Substitutions in a nanobody against a SiaC family protein

The target is a bacterial SiaC family regulatory phosphoprotein domain-containing protein.

Target sequence: MERLLIGASQKIPLVHMDADKGVIELKGRSTPEDTDKLFGPIIKWVEAYVNEAKPLTIVNFHFEYFNSSSTKALMRLINKMVALEKKDSYEIEINWLYFDEDMLEYGQDFEELSGLTFNFIESDYSNINFDLESY

Starting nanobody, numbered sequentially rather than by an antibody scheme: QVQLVESGGGLVQSGDSLRLSCTASGRIFSRLTMGWYRQAPGKRRELVADIAPDGSTNYADSVKGRFTISRDNTKDTVYLQMNSLKPEDTAVYYCNALREGFDVEYWGKGTQVTVSS

Folding the sequences together gives this model.
């Protein structure tokens, strides 16, 4: 599969999805004017990856903020990852990095509603690497 | 995943009181809007009452002044106190949980309430 790499803006998170490394990352802010245009390709990428997944998939979420439409799209995305949970051949590690209490609570809600297990790691959003060349 | 377990249904006489309870699994109860719905034979499921995380409540007109919804976040439980019961209140009562903003909703299996004249 080709990797998916999208640079961050004030409205679009950095997206880094690499099947060869088993890595899925969304970082920054998500307030897209067209949520389906952003998340449609992301969800389709995950749907295809599940068929050829690595034994370990590492998922990193590090959001400063996301709007209500992104919340719904993230719920759909995370539900697609349920197929990667520990079942004979696969393991998923989900890291929810948060800056403040509100973001921690969103992560806890996604964890509960999906039935997946997250690792919660406190990290200032200033620690996000936005340099695409480093990816 | 949230699972909901109702209790407290039964057979009572007109004018009696009954208290329903619904306990939610998991760790996000305090952020859920909890509600009670009912469905009588041959009728659509209808809202009876709900209670938001901030404690604000809504009631169906048919139960105002007779029913009270409340929640206890330390027990992850929502209650429906039903006073002055009427035969028209006979239905299966369902617990409902909604995580607003996520568009995720859960239902209990229901508990039968039967009010005889």
């Amino acid at each position: 599969m080709e990797r998916l790499l999208i640079g961050a803006s004030q409205k679009i998170p950095l997206v880094h999805m690499d099947a060869d490394k088993g890595v899925i990352e969304l970082k920054g802010r998500s307030t897209p004017e067209d949520t389906d245009k952003l998340f449609g390709p992301i969800i389709k990428w995950v749907e295809a990856y599940v068929n050829e997944a690595k034994p370990l998939t590492i998922v990193n979420f590090h959001f400063e903020y996301f709007n209500s439409s992104s919340t719904k799209a993230l719920m759909r995305l995370i539900n697609k990852m349920v197929a990667l949970e520990k079942k004979d051949s696969y393991e998923i590690e989900i890291n929810w990095l948060y800056f403040d209490e509100d973001m921690l609570e969103y992560g806890q809600d996604f964890e509960e509603l999906s039935g997946l297990t997250f690792n919660f790691i406190e990290s200032d959003y200033s620690n996000i690497n936005f340099d695409l060349e480093s990816y | 995943q949230v699972q909901l377990v109702e209790s407290g249904g039964g057979l009572v006489q007109s004018g009696d009181s009954l208290r329903l309870s619904c306990t939610a699994s998991g760790r996000i109860f305090s952020r859920l809007t909890m509600g009670w719905y009912r469905q009588a034979p041959g009728k659509r499921r209808e809202l009876v009452a709900d209670i938001a995380p901030d404690g604000s409540t809504n009631y169906a007109d048919s139960v105002k002044g007779r029913f009270t919804i409340s929640r206890d976040n330390t027990k992850d439980t929502v209650y429906l106190q039903m006073n002055s019961l009427k035969p028209e209140d006979t239905a299966v009562y369902y617990c409902n949980a909604l995580r607003e903003g996520f568009d995720v909703e859960y239902w209990g299996k229901g508990t039968q309430v039967t009010v005889s004249s």

Every structure and effect on binding described here is predicted by computation, not measured.

1. What does R99Q+F102Y do to the starting design? In the nanobody's CDR3, R99 forms a salt bridge with target D109 and touches target L113, while F102 lies against the target's helical residues T71, Y106, D109, F110 and L113. The variant ranks higher and becomes the working design. Q99 has no lasting contact, but Y102 keeps the ring's neighbours, adds target M75 and hydrogen bonds to D109. Nearby, binder D103 loses its salt bridge to target K72. The new hydroxyl plausibly anchors the ring, though either substitution could account for the gain.

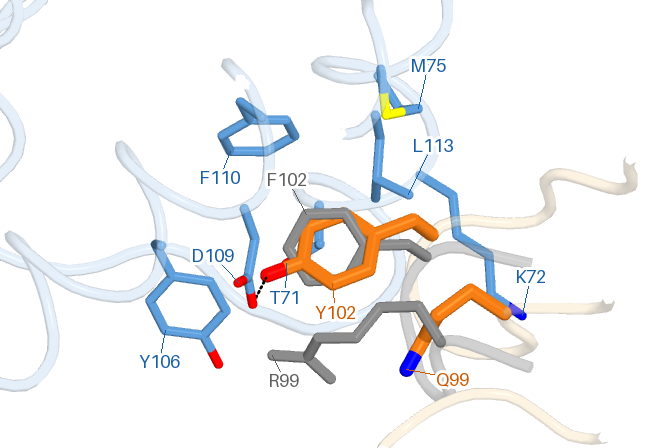
F102Y and R99Q near target T71, M75, D109 and L113, with old side chains in gray, new ones in orange and target residues in blue. Dashes in these pictures mark polar contacts in a single prediction; the text goes by what most predictions agree on, which may be fewer bonds.

2. How does R27H+Y102I fare? R27, in CDR1, touches target Q108 and holds target E112 through packing, a salt bridge and a backbone hydrogen bond, while Y102 spans the patch from target T71 to L113. The result is a large predicted loss, and the nanobody can no longer be placed reliably on the target. Isoleucine may be too short to replace the ring, but R27H could share the blame.

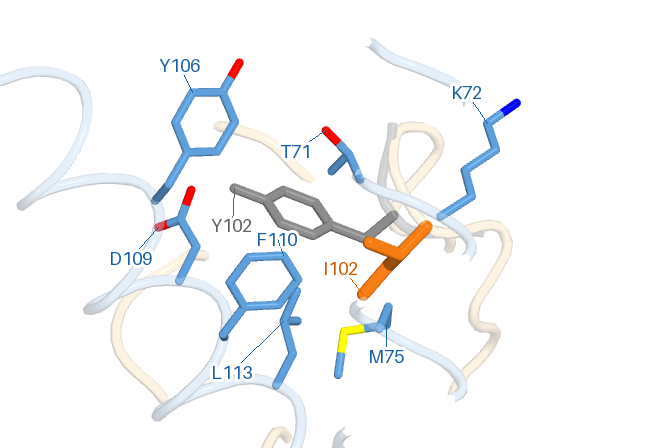
Y102I, superimposed on the earlier design's pose, among target T71, M75, Y106, D109 and F110.

3. What follows from Y102L alone, which replaces the ring that packs against the target's helices and bonds to its D109? This substitution is predicted to weaken binding greatly, and no dependable model of the complex emerges. Hydrophobicity alone seems insufficient here, since leucine offers neither a broad, flat face nor a hydroxyl.

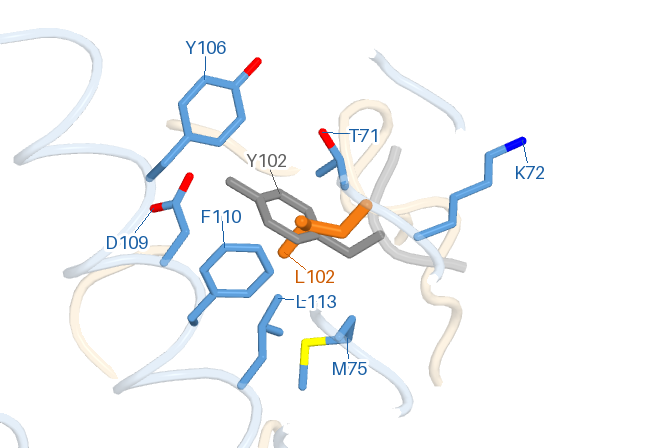
Y102L with target T71, M75, D109, F110 and L113.

4. Where does T33I+Y102F rank, given that T33 in CDR1 has no stable target contact and Y102 both packs and bonds to target D109? It ranks far lower than the working design. I33 also makes no lasting contact, and F102 touches the same residues as tyrosine but lacks the hydrogen bond. That points to the hydroxyl, although an indirect effect of T33I cannot be excluded.

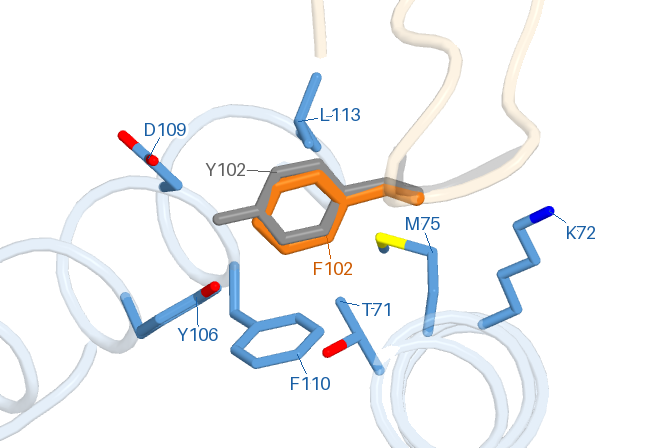
Y102F beside target M75, Y106, D109 and F110.

5. What is the effect of R31N+G101T? R31, in CDR1, forms salt bridges with target E105 and D109, and G101, in CDR3, only grazes target S68, T71 and K72. Predicted binding is essentially unchanged, and the variant is not adopted. N31 has no steady partner, T101 merely brushes T71 and K72, and binder V104 loses contact with target M75. The contacts do not explain why giving up the salt bridges carries no clear net cost.

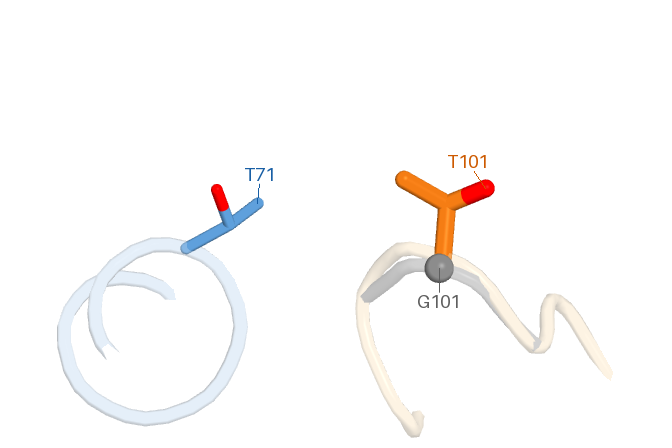
G101T next to target T71.

6. How does G101D+E105D compare? Both sites lie in CDR3, where G101 skims target S68, T71 and K72, and the binder's E105 has no persistent contact. The pair gives a predicted gain and enters the working design. D101 scarcely meets T71 and K72, and D105 remains without a partner, so no new contact explains the result. A negative charge near target K72 may help from a distance, but neither substitution is tested alone.

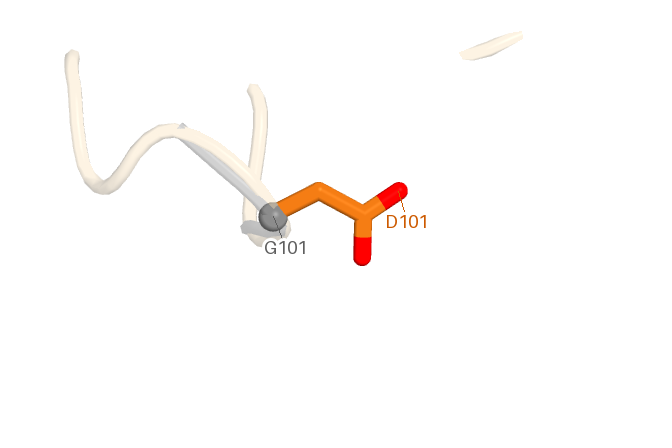
G101D, with no target residue near enough to be drawn.

7. What happens with Y102R, at the position that rests on target M75, F110 and L113 and bonds to target D109? The variant ranks far lower, with no trustworthy bound arrangement. Arginine could in principle pair with D109, but its flexible, charged side chain is probably a poor match for the largely nonpolar surroundings.

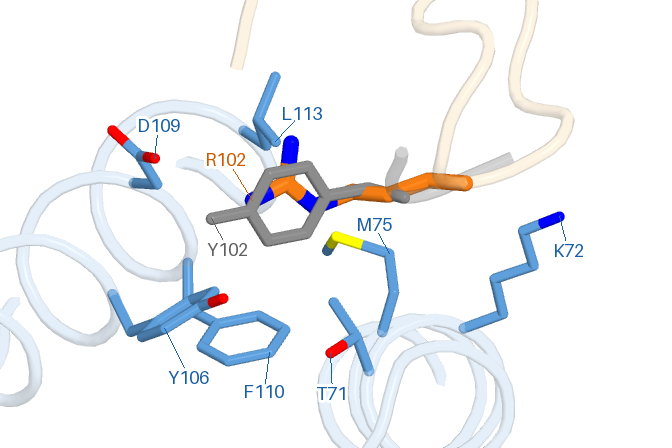
Y102R, overlaid on the earlier design's pose, with target T71, M75, D109, F110 and L113.

8. What does V104N do, when this CDR3 valine sits against target M75 and L113? It brings a large predicted loss. N104 still touches M75 and gains a hydrogen bond to target N79, but it leaves L113, and binder I28 loses its backbone hydrogen bond to target E112. The new polar bond apparently cannot repay the lost hydrophobic packing and the cost of taking an amide out of water.

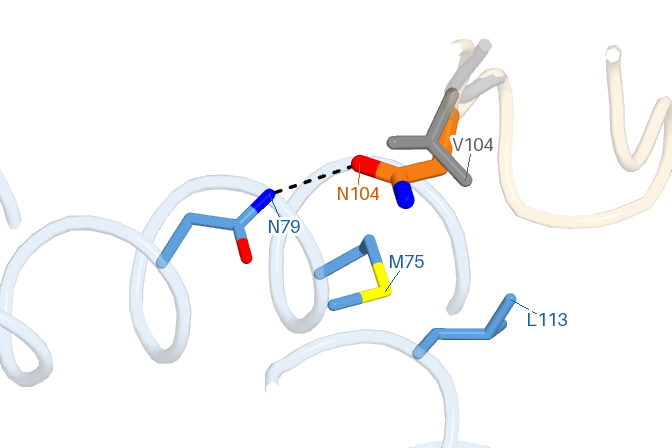
V104N among target M75, N79 and L113.

9. How does the design respond to R31S+D103F? R31 pairs with target D109, and D103, in CDR3, leans on target K72. Together the substitutions are predicted to weaken binding sharply, leaving the nanobody's placement uncertain. Each removes a charge that faces an opposite one on the target, which may be the cause, but their shares cannot be separated.

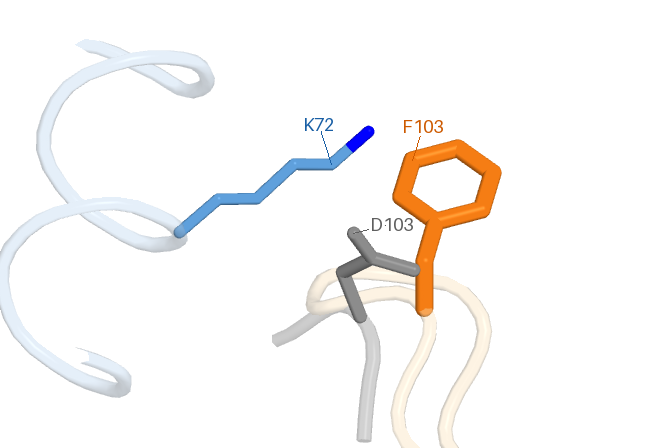
D103F, placed on the earlier design's pose, beside target K72.

10. What comes of R27I+Y102R? R27 contacts target E112 through packing and a backbone hydrogen bond, and Y102 occupies the patch around target D109 and F110. The predicted loss is large, and no convincing complex is found. Y102R does the same on its own in variant 7, so this says little about isoleucine at position 27.

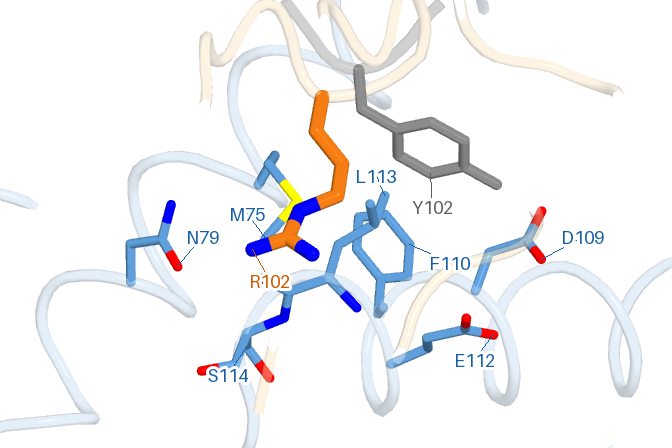
Y102R, laid over the earlier design's pose, with target M75, N79, D109, F110, E112 and L113.

11. Where does I28L+Y106S stand? I28, in CDR1, lies against target E112 and L113 and makes a backbone hydrogen bond to E112, while the binder's Y106, in CDR3, touches target L113 and bonds to its backbone. The variant ranks about level with the working design, which stays as it is. L28 keeps the packing without the hydrogen bond, S106 has no lasting contact, and binder R31 gains a salt bridge to target E105. The substitutions could each be neutral, or their effects could cancel.

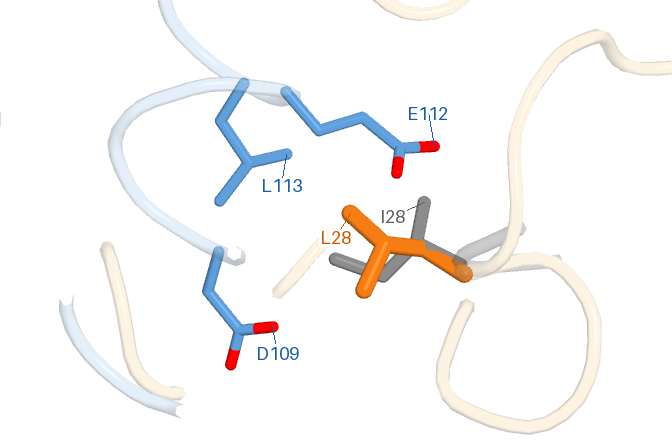
I28L near target D109, E112 and L113.

12. What does I28Q+Y102W yield, with I28 resting on target E112 and L113, and Y102 packed against the helices and bonded to target D109? It ranks far lower, and its binding geometry is unresolved. Tryptophan is aromatic but may be too bulky or unable to reproduce tyrosine's hydrogen bond. A polar glutamine beside L113 may also contribute.

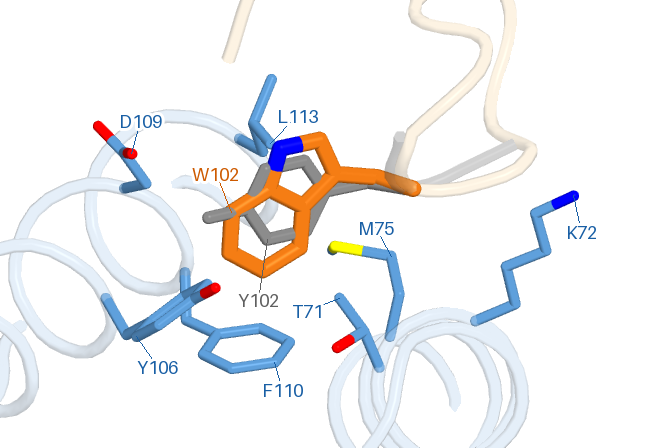
Y102W among target T71, M75, Y106, D109 and F110.

13. How does R31H fare, given the arginine's salt bridge to target D109? It is predicted to weaken binding. H31 makes no stable contact, probably because histidine is shorter and mostly uncharged. Yet variant 5 loses the same bridge without a clear penalty, so the bridge's value may depend on the surrounding sequence, or histidine itself may fit poorly.

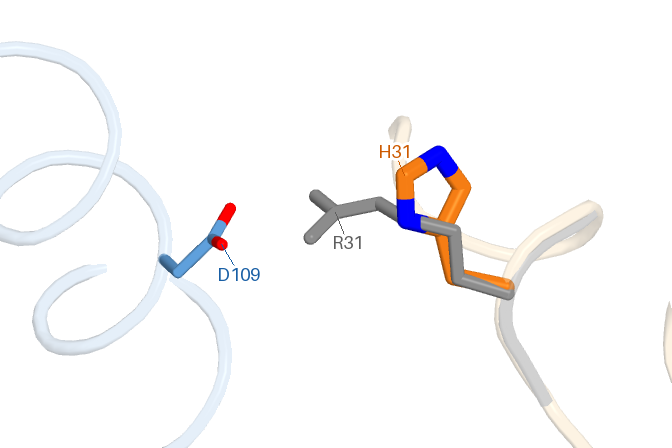
R31H with target D109.

14. What results from I28E+Y106D, where both binder residues touch target L113 and I28 also engages target E112? The outcome is a large predicted loss. Neither new residue holds a contact, binder Q1 and R27 lose their backbone hydrogen bonds to E112, and binder V104 leaves L113, although R27 now reaches it. The added carboxylates are probably repelled by target D109 and E112, and they make poor partners for a leucine.

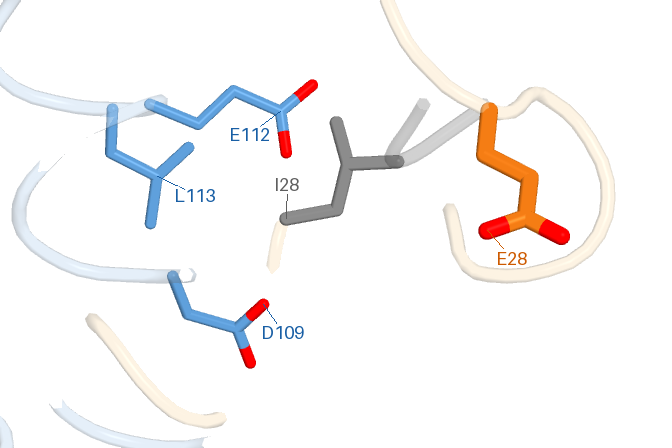
I28E beside target D109, E112 and L113.

15. What does I28L do alone, replacing the isoleucine that lies against target E112 and L113 and makes a backbone hydrogen bond to E112? It is predicted to strengthen binding, and the variant becomes the working design. L28 touches both residues but drops the hydrogen bond, so the contacts do not explain the gain; leucine's shape may simply fit better. Since variant 11 differs only by also carrying Y106S, losing that tyrosine appears to cancel the benefit.

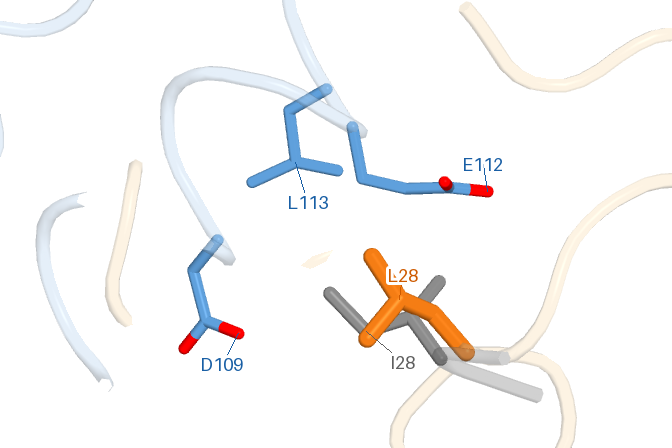
I28L with target D109, E112 and L113.

The best design comes from variant 15. It carries I28L+R99Q+G101D+F102Y+E105D, ranks far higher than the start and has a confidently predicted interface.

Final sequence: QVQLVESGGGLVQSGDSLRLSCTASGRLFSRLTMGWYRQAPGKRRELVADIAPDGSTNYADSVKGRFTISRDNTKDTVYLQMNSLKPEDTAVYYCNALQEDYDVDYWGKGTQVTVSS

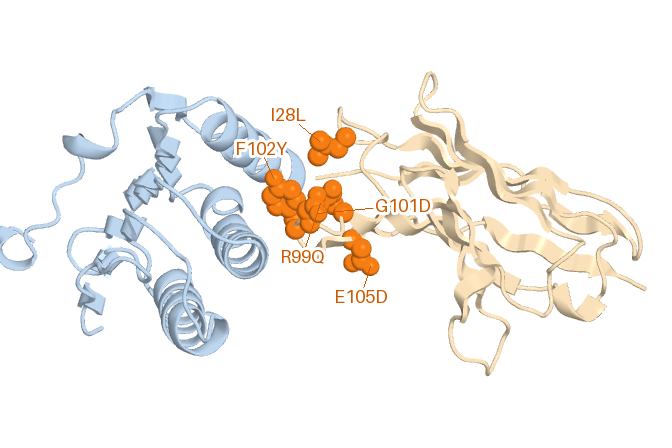
The whole final complex, with the target in pale blue, the nanobody in pale orange and side chains that differ from the start as orange spheres.

The predictions favor a binder that covers the target's nonpolar helical patch around M75, F110 and L113 while satisfying its D109. The clearest preference is for tyrosine at binder position 102, which does both jobs. Leucine or arginine there causes a large predicted loss, and variants with isoleucine, phenylalanine or tryptophan also rank far lower, though each carries another substitution. Around target L113, the models favor hydrophobic or aromatic binder side chains: leucine at 28, valine at 104 and tyrosine at 106.

At the rim, the favored design matches charges, with binder R27 and R31 pairing with target D109 and binder D103 lying against target K72, while binder Q1 and R27 make backbone hydrogen bonds to target E112. The binder's Q99, D101 and D105 accompany predicted gains, but their individual value is unknown. The predictions argue against replacing binder Y102, trading nonpolar packing at 104 for a polar bond, or placing acidic side chains at both 28 and 106, close to the target's own acidic residues.